Mutating a nanobody against dihydrodipicolinate reductase

The starting design was a 122-residue nanobody set against dihydrodipicolinate reductase from Rhodobacterales, possibly just one domain of it. All structures and binding effects here came from computation rather than measurement. Numbering runs sequentially along each chain, without an antibody scheme.

Target: MKLSGFLKALAVGITLTVPAMAQQVGRITSEEVFRAYALNRLWLADGGQVEIFADGRLRADWGGRILNAQWQWDAQRQMMCREGDFDGAARPYECQIISLTETGMSISRFEGRGPTFRFVEAVE

Starting nanobody: QVQLVESGGGSAQPGGSLRLSCAVSGSNVKIYPIGWFRQAPGKQRELVARISVGDGSTNYADSVKGRFTISRDNGWNTVYLQSNSLKPEDSAVYYCNVIGWDYILGQLIVYWGQGTQVTVSS

Modelled complex:
């Protein structure tokens, strides 16, 4: 793809990547903020959704593939950690960076070394 | 620094209504979602309603959908919870909540009001 085609798209006002880059507000570093912000809500991403429950359950649906997990807050890591089953396969214990964004929430896998998934809260 | 003051609690009959208010003020913080939580004796605090970060859309717990409405005034100083068709199960202390980015501390902080009691007779 030529660079000129990319610049024309930007000139026509395709700024979707810029709003996404500017969306981060800050990392959630305490369990109190995590519980107040993330729990008992339906979070939507491209191709999936996540719900994190106060009783320690976490459920995600990625295109019909279901993650059923237990989560806990790790105060030393300042991360949410979870372990469970994804579509019948074990999903090992993994800690994740949770951030508040201008449009909702993000989750960065593998202690922030892996991919970041961005969520908005579902509307009624 | 954020201060939250709830009001509008009290007693109601089943099927009645109450309007809760939360006055919000703050400095040196950027305020994000504003919500209402409640806690009944012996139970965990639960989300009732909130205004989402991005587009300002509203969200409700299943137990209050169609009965409760969250809103705010044009000055952004007061958030309301209009609580209609009240049931004894709605009896709880109701707390206003905001999440703020504290520019001095460089971190997110949760802020709670003192709570306002709602009691629906059986």
């Amino acid at each position: 793809m030529k660079l000129s085609g990319f610049l024309k798209a930007l000139a026509v006002g395709i700024t979707l990547t810029v709003p996404a880059m500017a969306q981060q507000v800050g990392r959630i570093t305490s369990e109190e903020v995590f519980r107040a912000y993330a729990l008992n809500r339906l979070w939507l991403a491209d191709g999936g959704q996540v719900e994190i429950f106060a009783d320690g359950r976490l459920r995600a649906d990625w295109g019909g593939r279901i993650l059923n997990a237990q989560w806990q807050w790790d105060a030393q890591r300042q991360m949410m950690c979870r372990e469970g089953d994804f579509d019948g396969a074990a999903r090992p214990y993994e800690c994740q960076i949770i951030s508040l964004t201008e449009t909702g929430m993000s989750i960065s896998r593998f202690e922030g070394r892996g991919p970041t998934f961005r969520f908005v809260e579902a509307v009624e | 620094q954020v201060q939250l003051v709830e009001s509008g609690g009290g007693s109601a009959q089943p099927g009645g209504s109450l309007r809760l208010s939360c006055a919000v003020s703050g400095s040196n913080v950027k305020i994000y979602p504003i919500g209402w939580f409640r806690q009944a004796p012996g139970k965990q605090r639960e989300l009732v309603a909130r205004i989402s970060v991005g587009d300002g859309s509203t969200n409700y717990a299943d137990s209050v959908k169609g009965r409760f409405t969250i809103s705010r005034d044009n000055g952004w100083n007061t958030v309301y919870l209009q609580s209609n068709s009240l049931k004894p199960e709605d009896s709880a202390v109701y707390y206003c909540n905001v999440i703020g980015w504290d520019y001095i501390l460089g971190q997110l902080i949760v802020y709670w009001g003192q709570g306002t009691q709602v009691t629906v007779s059986s």

All three binder loops touched the target. In CDR1, K30 and Y32 met target E102, and P33 lay against target Y37. In CDR2, R50 and S52 engaged target E121. CDR3 set I99 on target Y37, W101 and L108 on the strand around target G26, and V110 on the helix at target E32, V33 and A36.

1. The first design combined Y32H, S52R and Q107E. Y32 had rested on target V25 and L100 and hydrogen-bonded to E102, S52 had hydrogen-bonded to target E121, and Q107 had grazed target T29. Looking at the trio, the predicted binding verdict was favorable, and it became the running best. H32 kept the old contacts and added packing and a backbone hydrogen bond at target E102. R52 formed a salt bridge with target E121 and a hydrogen bond to Y37, while E107 hydrogen-bonded to target T29. Arginine plausibly suited the acidic E121, but this design alone could not divide the credit.

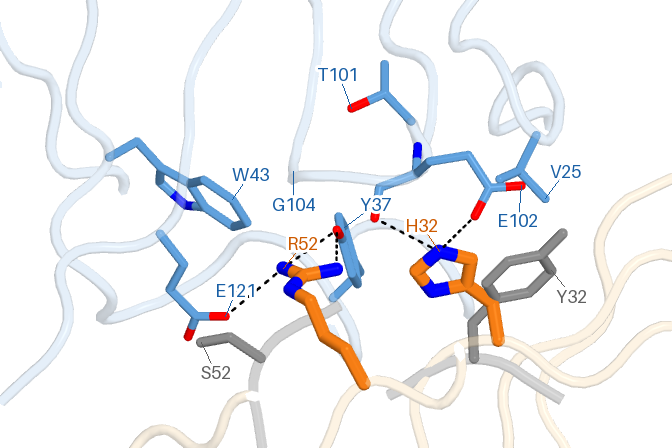
Y32H and S52R near target V25, Y37, E102 and E121, with old side chains gray, new ones orange and target residues blue. Throughout, dashed lines are the polar contacts of just the one model drawn; the text goes by what most predictions agree on, which may be fewer bonds.

2. I99W enlarged a CDR3 residue that sat against target A36 and Y37. The sequence containing it was predicted to bind far more loosely and was dropped. No reliable pose emerged, so there were no new contacts to read. The indole may have been too bulky to fit against the helix.

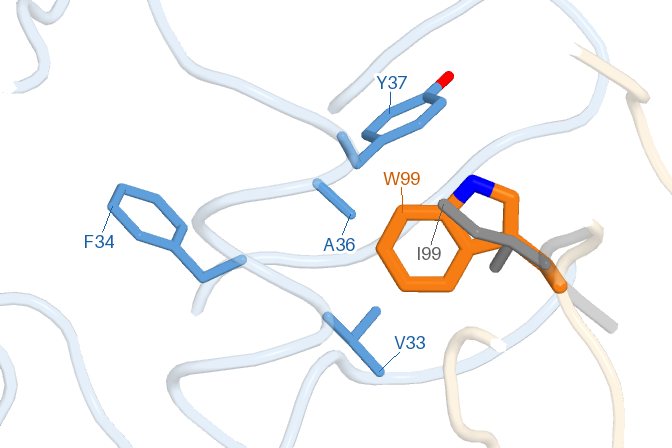
I99W laid onto the earlier pose, beside target V33, A36 and Y37.

3. I99T put a smaller, polar residue at the same contact with target A36 and Y37. Under I99T, modelled binding was much worse, and I99 stayed. Again the binder found no dependable placement. Together with tryptophan, this suggested that the site needed both isoleucine's size and its nonpolar surface.

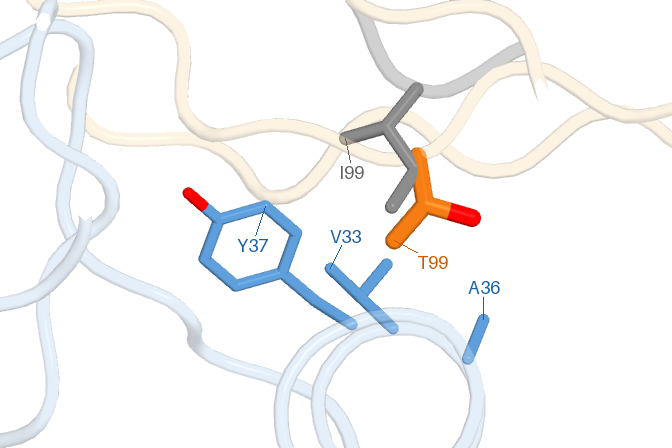
I99T laid onto the earlier pose, beside target V33, A36 and Y37.

4. Next came K30R, H32Y and R52S. K30 had a salt bridge to target E102, H32 touched target V25, L100 and E102, and R52 held target Y37 and E121. In this model, the set appeared to leave the binder far worse at binding, and it was discarded. The pose changed, putting R30 on target L44, Y32 on G63 and S52 at D46. Losing the H32 and R52 contacts may have contributed, though the starting design had managed the original pose without them.

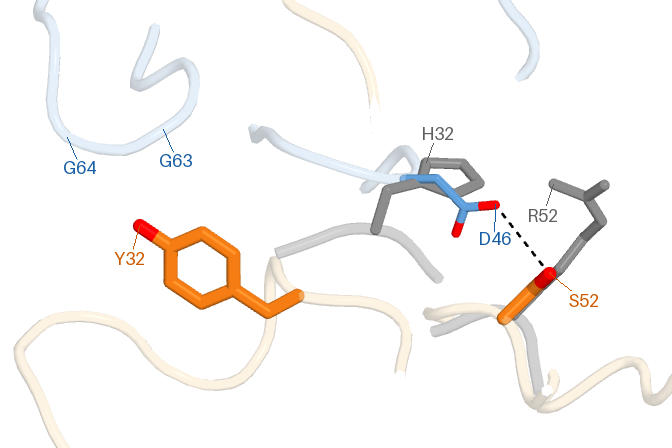
R52S and H32Y near target D46, G63 and G64, with the old binder laid onto the new pose.

5. V110T swapped a methyl for a hydroxyl where CDR3 leaned on target E32 and V33. The computed verdict was strongly unfavorable, so V110 remained. No trustworthy pose was found. Since the two residues have nearly the same shape, the likely problem was burying a polar group against the helix.

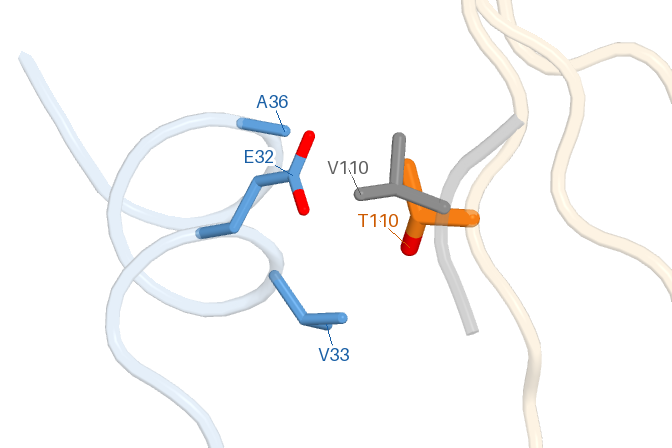
V110T laid onto the earlier pose, near target E32, V33 and A36.

6. E107Q restored glutamine where glutamate had hydrogen-bonded to target T29. This sequence was predicted to bind more tightly and became the running best. Q107 only brushed T29, so the contacts did not explain the gain. It did imply that the first design's benefit came from Y32H, S52R or both.

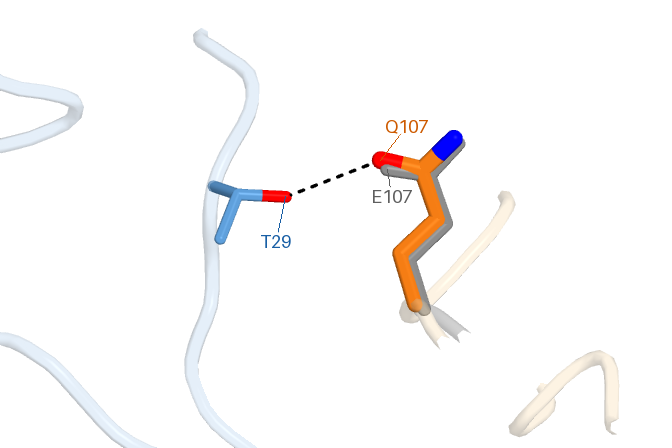
E107Q beside target T29.

7. I109E introduced a charge at a residue that only skimmed target V33. Under I109E, predicted binding was essentially unaffected, and the mutation was not kept. E109 skimmed V33 too, while binder H32 lost its packing and backbone hydrogen bond at target E102. Position 109 probably lay too far toward the edge to matter much.

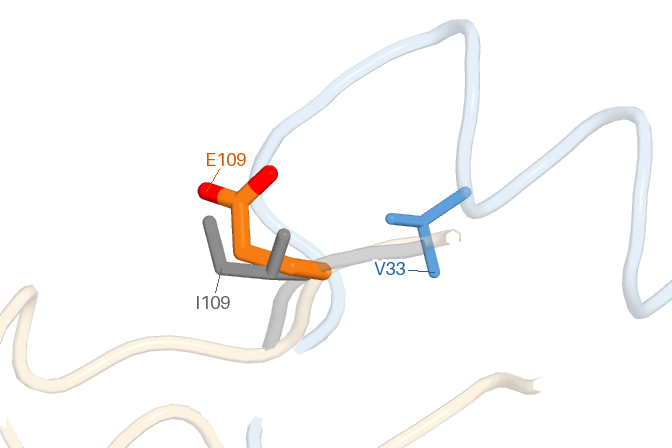
I109E beside target V33.

8. P33I replaced the CDR1 proline lying against target Y37. In this model, it appeared to leave the binder better at binding, making this the running best. I33 also lay on Y37, and binder N59 gained a hydrogen bond to target E121. Meanwhile, K30 lost its salt bridge to target E102, and H32 lost its packing and backbone hydrogen bond there. Isoleucine may have covered the aromatic ring better or let the loop resettle, and those E102 contacts seemed dispensable.

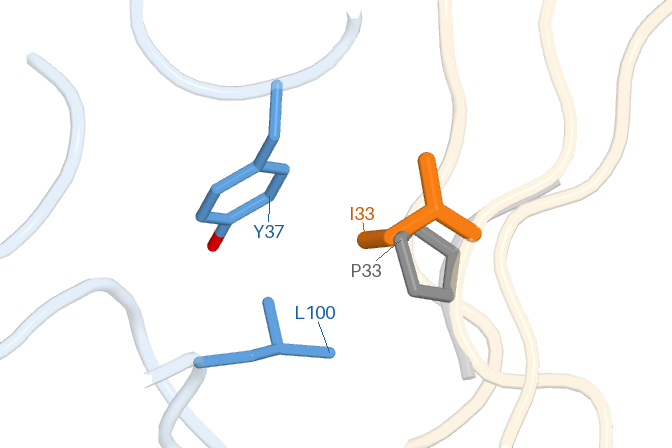
P33I near target Y37 and L100.

9. L108T shortened a CDR3 leucine nestled among target G26, I28 and L100. Looking at L108T, the predicted verdict was unfavorable, and leucine stayed. T108 still touched G26 and L100 and hydrogen-bonded to the target R27 backbone, but it no longer touched I28. Elsewhere, N59 gained a hydrogen bond to target R41 and W101 reached target V25, while Q107 lost a hydrogen bond it had by then formed with target T29. The new bonds apparently could not replace leucine's hydrophobic fit.

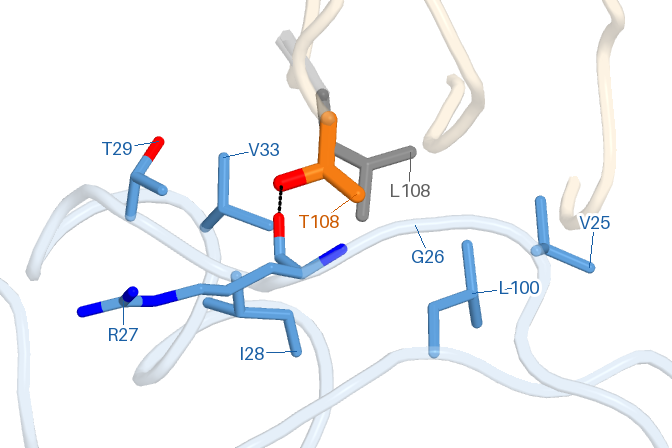
L108T among target G26, R27, I28 and L100.

10. R50L, Y103M and V110R came together. R50 had lain on target Y37, hydrogen-bonded to its backbone and formed a salt bridge with E121, close to the like-charged R41. Y103 had no steady contact, and V110 rested on target E32 and V33. The sequence was expected to bind far more loosely and was set aside. It had no credible pose. Removing the charge at 50 or adding one at the nonpolar 110 could each have been responsible.

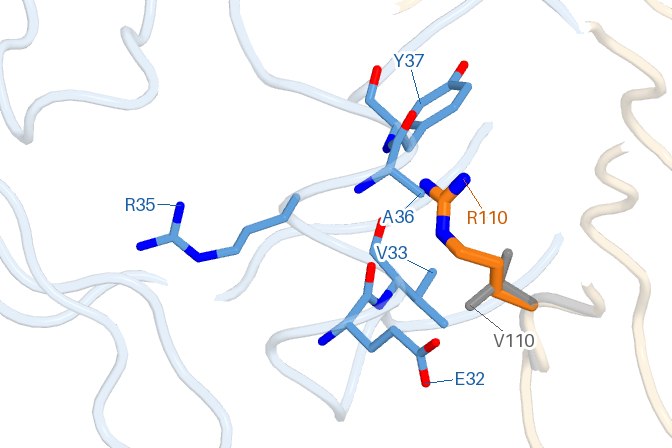
V110R laid onto the earlier pose, near target E32, V33 and A36.

11. This design carried R50K, N59Y and W101Y. R50 had bridged target Y37 and E121, N59 had hydrogen-bonded to and rested on E121, and W101 had covered target G26. Under these mutations, computed binding was worse, and none was kept. K50 preserved the salt bridge but lost Y37, Y59 turned to pack and hydrogen-bond with target R41, and Y101 hardly reached G26. Positive charge alone may not have replaced arginine, though the other two changes could also have cost something.

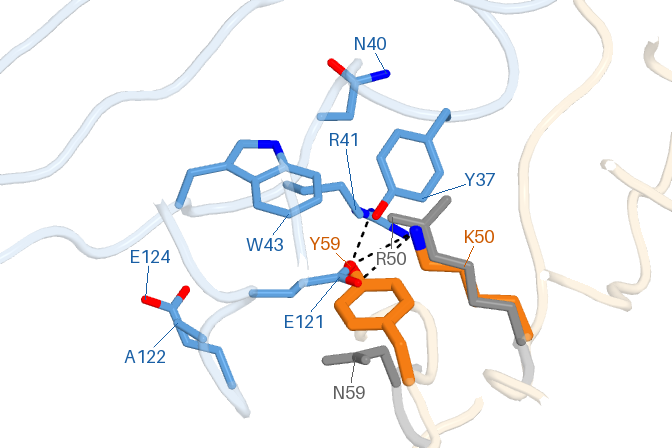
R50K and N59Y near target Y37, R41 and E121.

12. R50Y, N59H and L108Q altered two contacts with target E121, one also involving Y37, plus the leucine on target G26, I28 and L100. In this model, the binder appeared far worse at binding, and the running best stood. No convincing pose resulted. Losing a salt bridge while making a hydrophobic contact polar was a plausible cause, with the shares unknown.

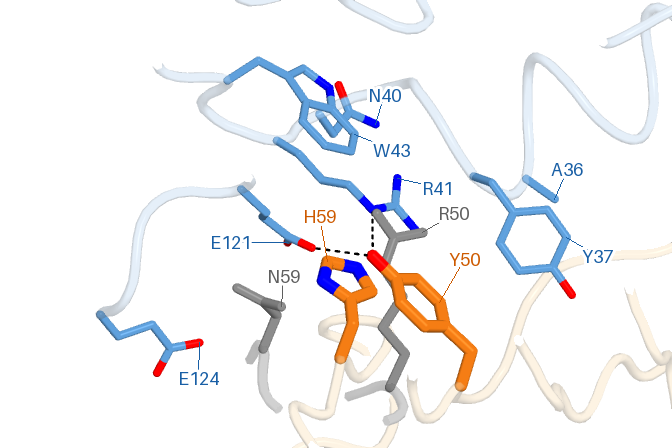
R50Y and N59H near target Y37, R41 and E121.

13. Q107K put a positive charge where glutamine hydrogen-bonded to target T29. The predicted verdict was neutral, and Q107 was retained. K107 made only glancing contact with T29. As in design 6, a hydrogen bond here seemed to count for little.

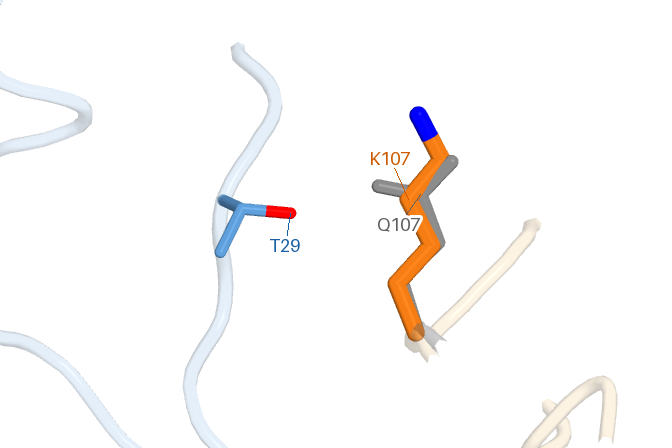
Q107K beside target T29.

14. R50D, R52Q and N59R changed three CDR2 residues that all engaged target E121, with both arginines also contacting Y37. The sequence was predicted to bind much more loosely and was not carried forward. D50 formed a salt bridge with target R41, and Q52 only grazed R41, E102 and E121. R59 hydrogen-bonded to the target L39 backbone but crowded the like-charged R41, which binder L47 stopped touching. Pairing with R41 apparently could not make up for losing the hold on E121 and Y37.

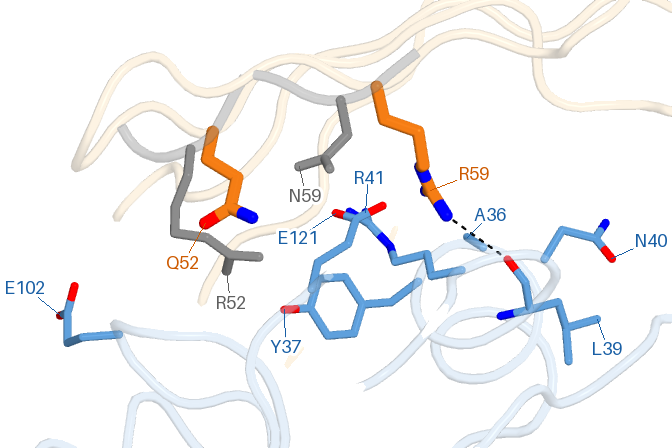
N59R and R52Q near target L39, R41, E102 and E121.

15. T58Y enlarged a CDR2 residue with no steady target contact. Under T58Y, modelled binding was about the same, and threonine stayed. Y58 found no lasting contact either, probably because it faced away from the target.

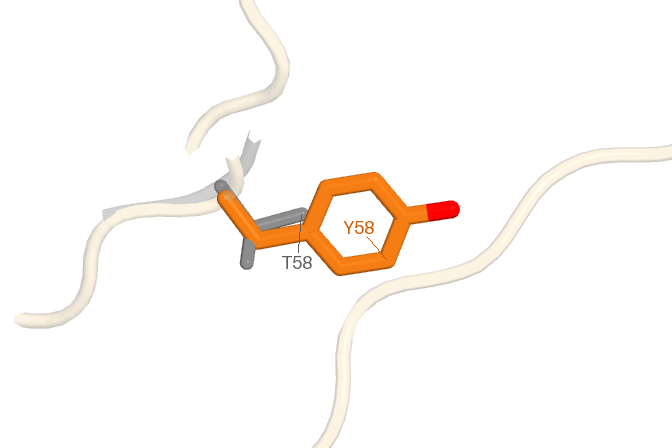
T58Y, with no target residue close enough to draw.

16. R50Y, W101G and Y103D replaced the arginine on target Y37 and E121, the tryptophan on target G26, and a tyrosine without steady contacts. In this model, the set appeared to leave the binder much worse at binding, and it was dropped. The complex had no reliable pose. Losing the salt bridge, the indole's packing or both was the likely reason, and glycine may also have loosened CDR3.

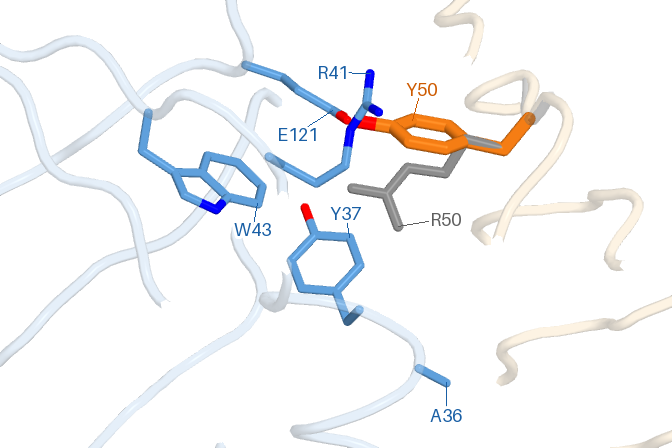
R50Y laid onto the earlier pose, near target Y37, R41 and E121.

The best overall was design 8, carrying Y32H, P33I and S52R. It was predicted to bind far better than the start, with a confidently modelled interface.

Final nanobody: QVQLVESGGGSAQPGGSLRLSCAVSGSNVKIHIIGWFRQAPGKQRELVARIRVGDGSTNYADSVKGRFTISRDNGWNTVYLQSNSLKPEDSAVYYCNVIGWDYILGQLIVYWGQGTQVTVSS

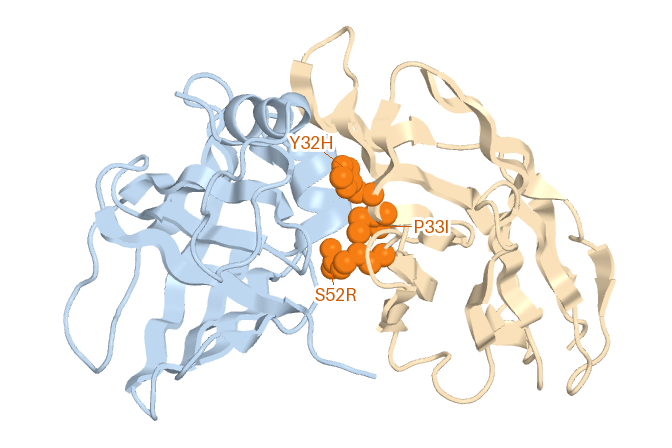
The final complex, with the target pale blue, the binder pale orange and side chains that differ from the start as orange spheres.

The predictions favored a binder that gripped target Y37 and E121 together. That meant arginines at binder 50 and 52, with N59 supporting at E121 and isoleucines at 33 and 99 against Y37. Every design replacing R50 fared worse, although it was never changed alone. The rest of the interface favored well-fitted packing: V110 on the target helix, L108 at target G26, I28 and L100, and, on less direct evidence, H32 and W101 near target V25 and G26. Framework residues added contacts with target E32, A36, R41 and E124, but were not varied.

The predictions argued against threonine at binder 99, 108 or 110, a bulky ring at 99, glutamate at 107, and trading the E121 salt bridges for one with target R41. Binder positions 58 and 109 tolerated the changes tried, as did 107 with lysine.